A minibinder against the Deinococcus manganese transport regulator

The starting design was a 64-residue minibinder that laid two helices, joined by a loop, against the manganese transport regulator from Deinococcus. All structures and binding effects described here were computed, and none was measured at the bench.

Target sequence: MRHQDLTPSTQDYLKHLLDLGEQVTPGRLAQHLQVKPPSVTGKLRHLQQQGLIQHTPYHTITLTETGRTLAQNIQRHHQLLTLYLHQVLGYSIEDAKREAETLEHHISEKLEDRLYALLGQPTEDLTGHPIQQRSSTP

Starting binder: MFSLSERERERERQLRRLERVKERLKRIAAEAGLSPSDRKVFRKLIRMAEEAEEKNKKKLEESS

Computed backbone of the complex, before any changes:
Amino acid sequence: MRHQDLTPSTQDYLKHLLDLGEQVTPGRLAQHLQVKPPSVTGKLRHLQQQGLIQHTPYHTITLTETGRTLAQNIQRHHQLLTLYLHQVLGYSIEDAKREAETLEHHISEKLEDRLYALLGQPTEDLTGHPIQQRSSTP
Amino acid sequence: MFSLSERERERERQLRRLERVKERLKRIAAEAGLSPSDRKVFRKLIRMAEEAEEKNKKKLEESS
Repeated sequence: MRHQDLTPSTQDYLKHLLDLGEQVTPGRLAQHLQVKPPSVTGKLRHLQQQGLIQHTPYHTITLTETGRTLAQNIQRHHQLLTLYLHQVLGYSIEDAKREAETLEHHISEKLEDRLYALLGQPTEDLTGHPIQQRSSTP
Repeated sequence: MFSLSERERERERQLRRLERVKERLKRIAAEAGLSPSDRKVFRKLIRMAEEAEEKNKKKLEESS
């Protein structure tokens, strides 16, 4: 399963679950995403049916191995697009993040490889964090 | 200190850099093996570079 096979909304949920880490409740997720709790509940059921999370009512949410792999790939796309927009095109950091969020859901590994090479094979994002490793084999 | 000519030189360097990046993106977008979806994303990246070019050109015109 590739992240492009998922809706942009589903991809956003996975990325934010990865970012929040552990101790993620539906309420915390709803606050982080700035959405209504019923929207989160329905999405979590869908994500679990797809094998991307594990969650029971009144418990924390965890990413499955598949869900984590997809979330990591999406995060890598976001990091590389943000670098391009800020460092090459001169966008502000905030504008670069906003634009990257609209593009990251639609790029493939092939496109990412070309962008990675164009940027000179960066090791860190704009905040000094390591560029997320891609989980697929060469 | 007045560095208008220095600022103008910096914008000219940025415009040259943007032109080179734009040409690289166009070559990548034309490569075989990219899906139509990938090409759409690359065309969007090229448009964003063109917009950055236009912004810098207008700032040069305003300072002349």

Along the binder's first helix, Q14 hydrogen-bonded to the backbone of target V88, while L18, V21, R24 and I28 rested against target Y84, V88, L89, R114 and L118. Loop residue E31 formed a salt bridge with target R114. On the second helix, D38 hydrogen-bonded to target S108, V41 and F42 covered target L111, and K44, L45 and M48 extended the interface toward target L103, Y84 and Y91. Each candidate was made from, and compared with, the reference, meaning the best design so far.

The first candidate carried L34W/D38W. Binder L34, in the loop, only grazed target K110, whereas D38 bonded to both the backbone and side chain of target S108 and touched L111. Predicted binding was far weaker. No reliable pose emerged, so new contacts could not be assigned. Loss of the aspartate's hydrogen bonds was a plausible cause, though the two mutations were not separated.

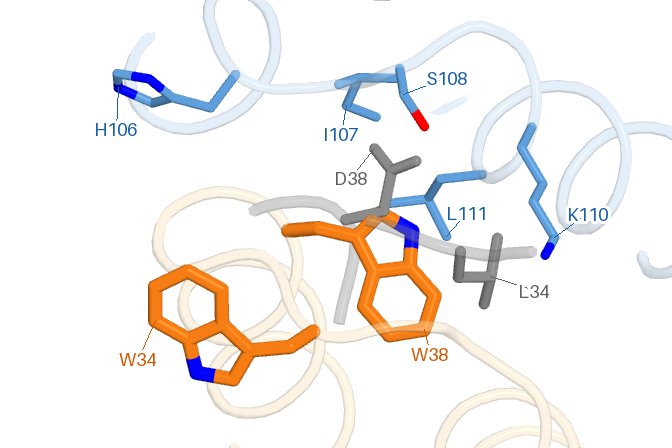
L34W/D38W near target S108, K110 and L111, with old side chains in gray, new ones in orange and target residues in blue. Dashes in these pictures mark polar contacts in a single prediction; some don't hold up in repeat predictions, and the text doesn't count them.

G33D/L45W changed a loop glycine lying just within reach of target K110 and a second-helix leucine resting on target Y84. This candidate ranked lower, and its placement was uncertain. Tryptophan may have been too bulky, or the loop may have needed glycine's flexibility.

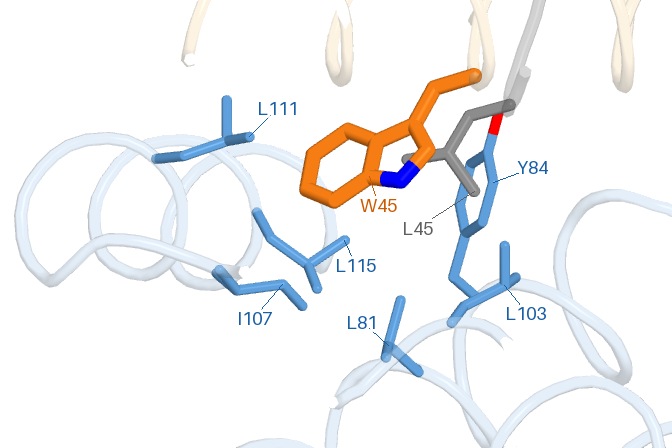
L45W among target L81, Y84, L103 and I107.

V21F/A49I enlarged one residue on each helix. V21 had touched target Y84 and V88, and A49 had scarcely reached Y84 and L89. The calculation disfavored the pair. F21 added target L118 and I49 settled against L89, but binder F42 lost target L111. The extra bulk perhaps shifted the helices, gaining contact in one place at the expense of another.

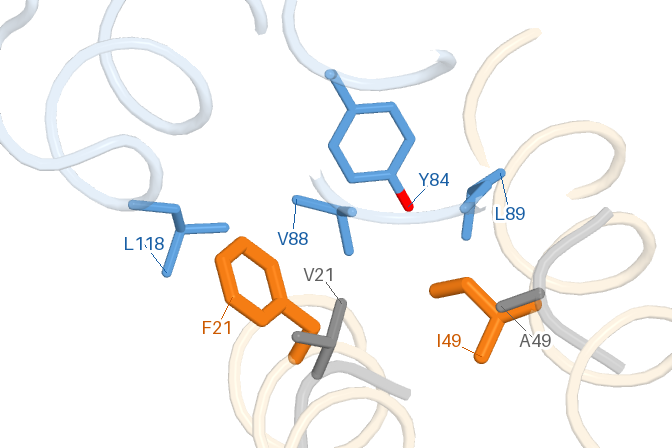
V21F/A49I beside target Y84, V88, L89 and L118.

L34Y altered only the loop leucine that grazed target K110. The candidate was predicted to bind far more tightly and became the reference. Y34 lay against both K110 and L111, and elsewhere binder D38 pressed on target S108, V41 reached L103, and K44 formed a salt bridge with E99. The ring probably covered the lysine's hydrocarbon stem and the neighboring leucine better than L34 had, helping to seat the second helix.

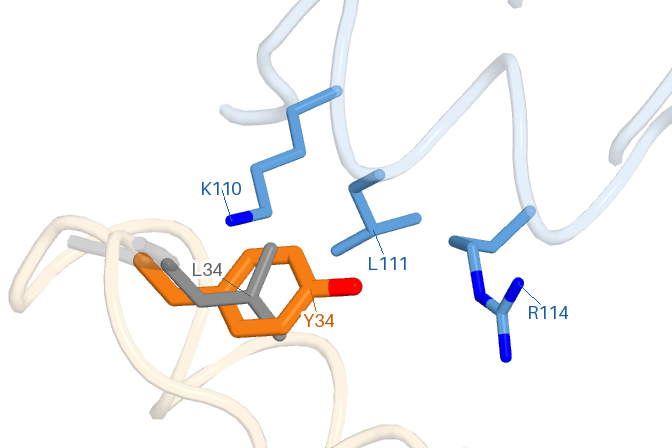
L34Y beside target K110, L111 and R114.

With Y34 carried forward, D38F/F42Y replaced the aspartate bonded to target S108 and the phenylalanine on target L111. It ranked far lower, and the binder could not be placed with confidence. A phenylalanine side chain cannot reproduce the aspartate's hydrogen bonds, although the new hydroxyl at position 42 might also have been costly.

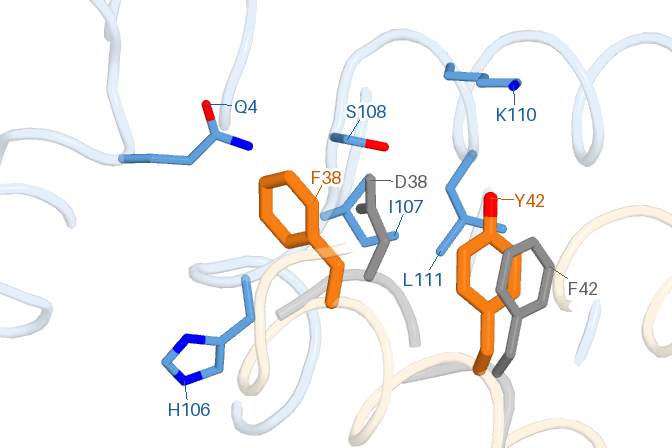
D38F/F42Y near target H106, S108 and L111.

V41F enlarged a second-helix valine nestled among target L103, H106, I107 and L111. The mutation was predicted to diminish binding. F41 kept those neighbors and reached target L81, but binder Y34 lost L111 and D38 lost its bond to the S108 backbone. The site seemed to admit a ring only by disturbing nearby interactions.

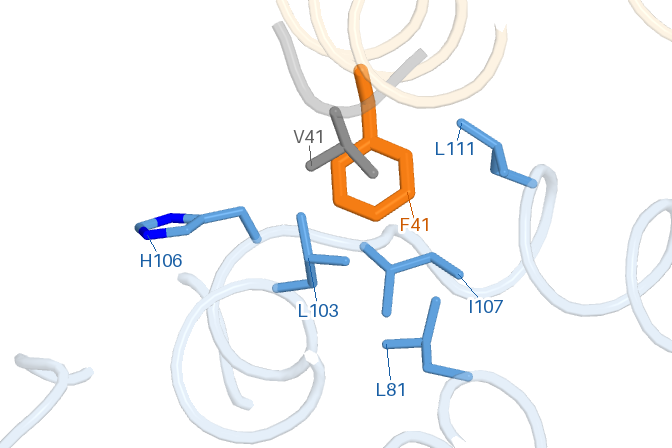
V41F among target L81, L103, H106, I107 and L111.

D38N/L45E removed the charge from the partner of target S108 and put a charge on the residue touching target Y84. Predicted binding was much weaker, with no dependable pose. Burying glutamate in nonpolar surroundings was probably expensive, and asparagine may have been a poorer hydrogen-bond partner. Since D38 was never mutated alone, its importance remained an inference.

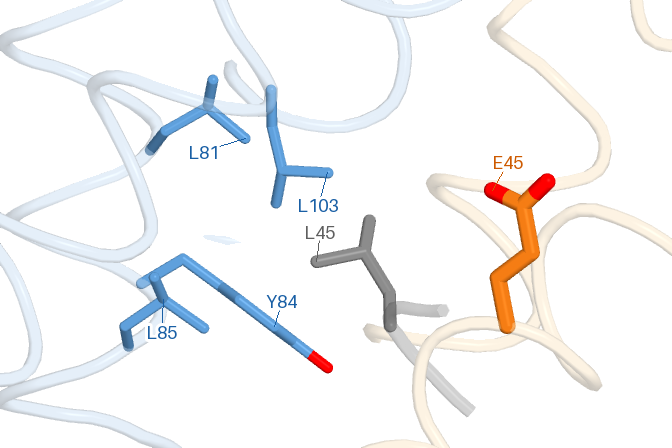
L45E, laid onto the earlier design's pose, near target L81, Y84, L85 and L103.

M48I/A52Q lay farther along the second helix. M48 had contacted target L85, Y91 and E99, while A52 had only brushed L89 and Y91. The pair ranked higher and became the reference. I48 touched target L89, Y91 and E99, and Q52 lay against Y91 while hydrogen-bonding to the backbone of L89 and G90. Binder L45 gained target L89, and R17 replaced Q14 as partner to the V88 backbone, although L18 and V21 lost some contact. Glutamine plausibly satisfied exposed backbone groups where a target helix ended, but neither mutation could be credited alone.

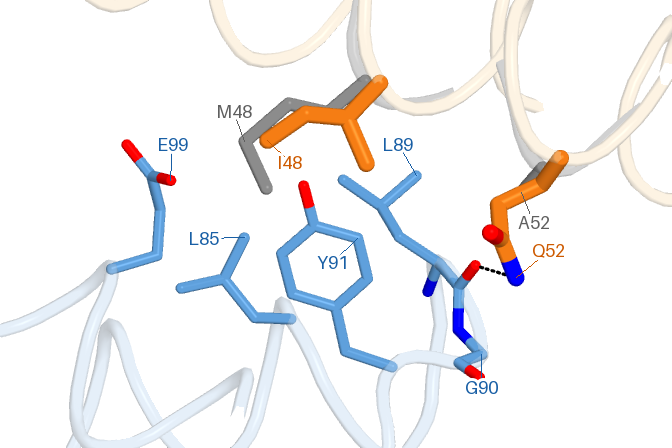
M48I/A52Q beside target L85, L89, G90, Y91 and E99.

On this Y34, I48 and Q52 background, K44R changed a second-helix lysine that now touched only target L103. Predicted binding was essentially unchanged. Arginine retained L103 and made a salt bridge to target E99, whose benefit may have been offset by the cost of taking charged groups out of water.

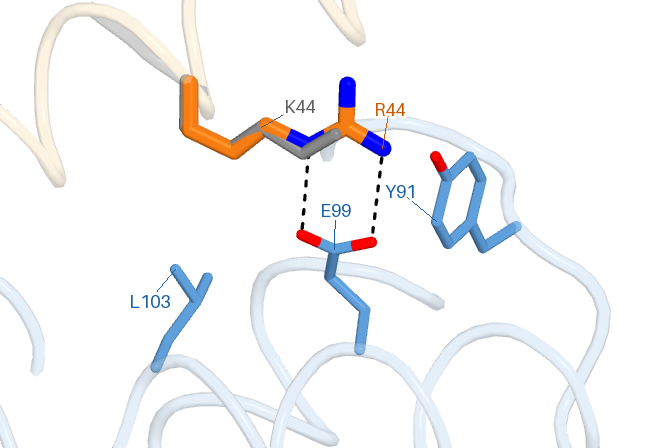
K44R near target Y91, E99 and L103.

R39Q/K44R repeated that mutation beside target L103 and added one at a second-helix position with no consistent target contact. It ranked about level with the reference. R44 again paired with target E99, and Q39 found no steady partner, suggesting that position 39 mattered little. Neither mutation was kept.

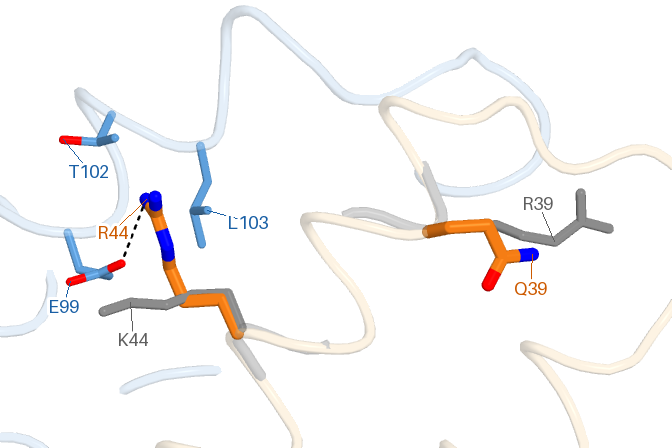
R39Q/K44R with target E99, T102 and L103.

I28L rearranged the branching of a first-helix residue resting on target R114 and L118. The calculation showed no clear preference. L28 kept R114 and lost L118, so the latter contact appeared dispensable.

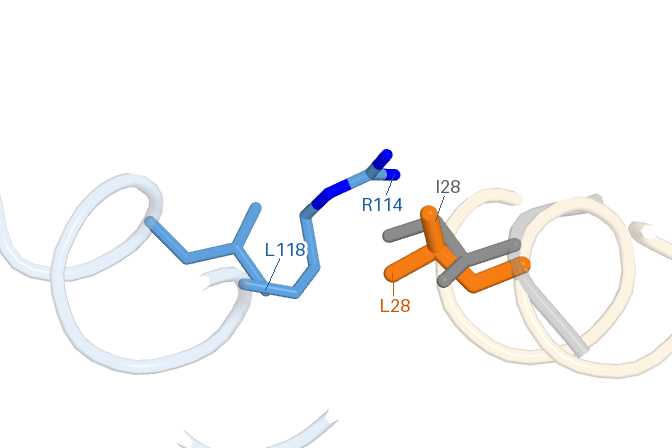
I28L beside target R114 and L118.

S63L changed a serine near the binder's C-terminus that had no regular partner on the target. The ranking hardly moved. Leucine found no partner either, presumably because it was too far from the interface.

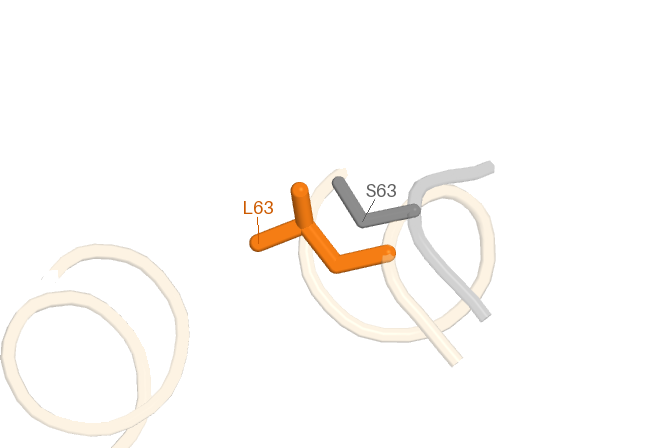
S63L, with no target residue close enough to be drawn.

S37Q lengthened a residue early in the second helix that touched target H106. Predicted binding stayed about the same. Glutamine met the same histidine, and its extra length apparently offered nothing useful.

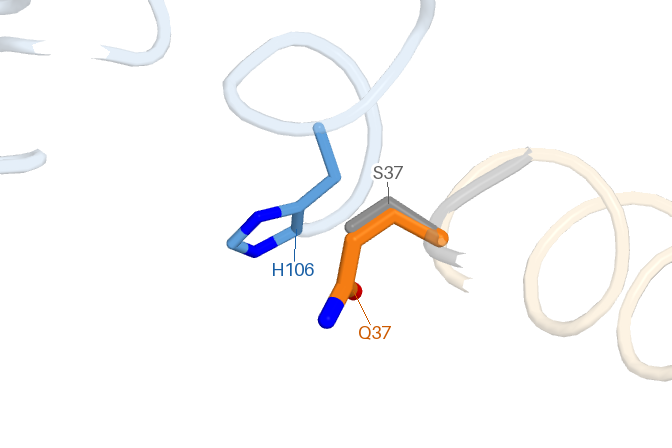
S37Q beside target H106.

R17N shortened the first-helix residue bonded to the backbone of target V88. The candidate ranked alongside the reference. N17 hardly reached V88, while binder L18 regained target L89. Either the hydrogen bond was worth little or the recovered packing compensated for it.

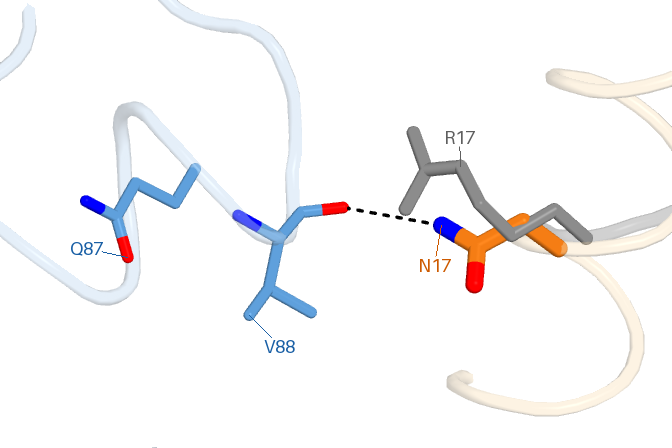
R17N near target Q87 and V88.

S37G/F42L trimmed the residues lying on target H106 and L111, respectively. There was no appreciable change in predicted binding. G37 largely withdrew from H106, but L42 still covered L111, suggesting that a smaller nonpolar side chain could serve there.

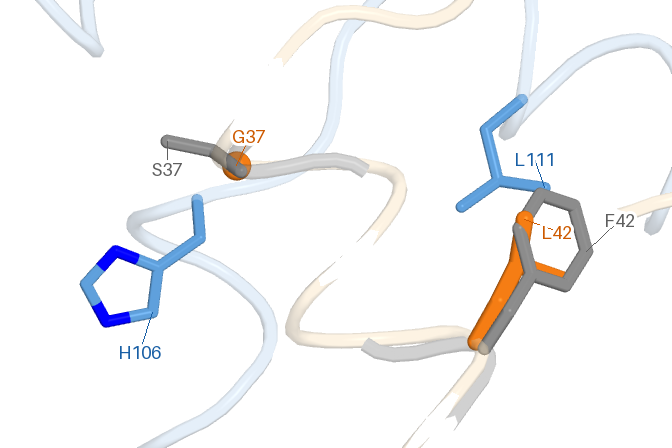
S37G/F42L beside target H106 and L111.

R24F/L45I changed a first-helix arginine on target L118 and the second-helix leucine now on target L89. The calculation strongly disfavored it. F24 retained L118, but I45 made only glancing contact with target Y84, L89 and L103. Isoleucine's branching near the backbone may have spoiled the fit, though the loss of arginine could also have contributed.

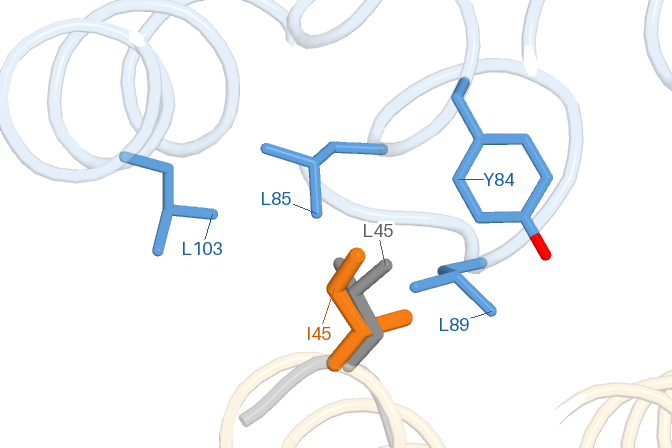
L45I among target Y84, L85, L89 and L103.

Y34F removed the hydroxyl from the loop tyrosine lying against target K110 and L111. The candidate was predicted to bind about as tightly as the reference. F34 preserved both contacts, implying that the ring mattered more than the hydroxyl. Tryptophan had been tried here only together with D38W, so its own suitability stayed unknown.

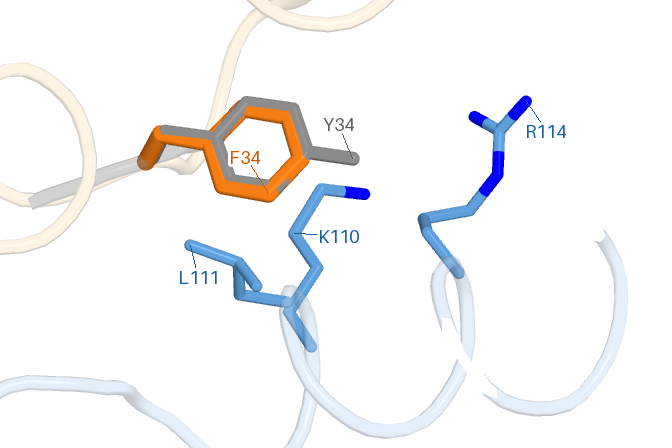
Y34F beside target K110, L111 and R114.

The best design overall carried L34Y/M48I/A52Q. It ranked far higher than the start, and its interface was predicted with confidence.

Final binder: MFSLSERERERERQLRRLERVKERLKRIAAEAGYSPSDRKVFRKLIRIAEEQEEKNKKKLEESS

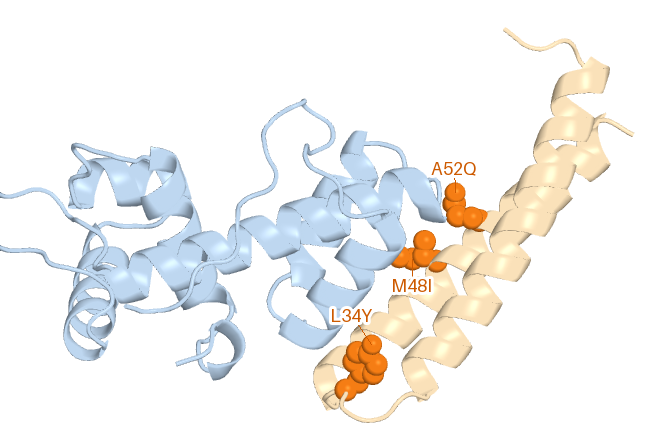
The final complex, with the target in pale blue, the binder in pale orange and side chains that differ from the start as orange spheres.

Against this target, the predictions favored an aromatic ring, tyrosine or phenylalanine, at binder position 34 over target K110 and L111. They also favored isoleucine at 48 together with glutamine at 52, combining nonpolar packing with hydrogen bonds to the target backbone at L89 and G90. Between those sites, they supported a compact valine at 41 and a nonpolar residue at 42. Aspartate at 38, facing target S108, and leucine at 45 appeared worth preserving, although that evidence came entirely from double mutations.

The substitutions tried at binder positions 17, 28, 37, 39, 44 and 63 made little predicted difference, even when they added a salt bridge. What the calculations disfavored was a ring at 41, added bulk at 21 and 49 together, and every combination that replaced D38 or L45.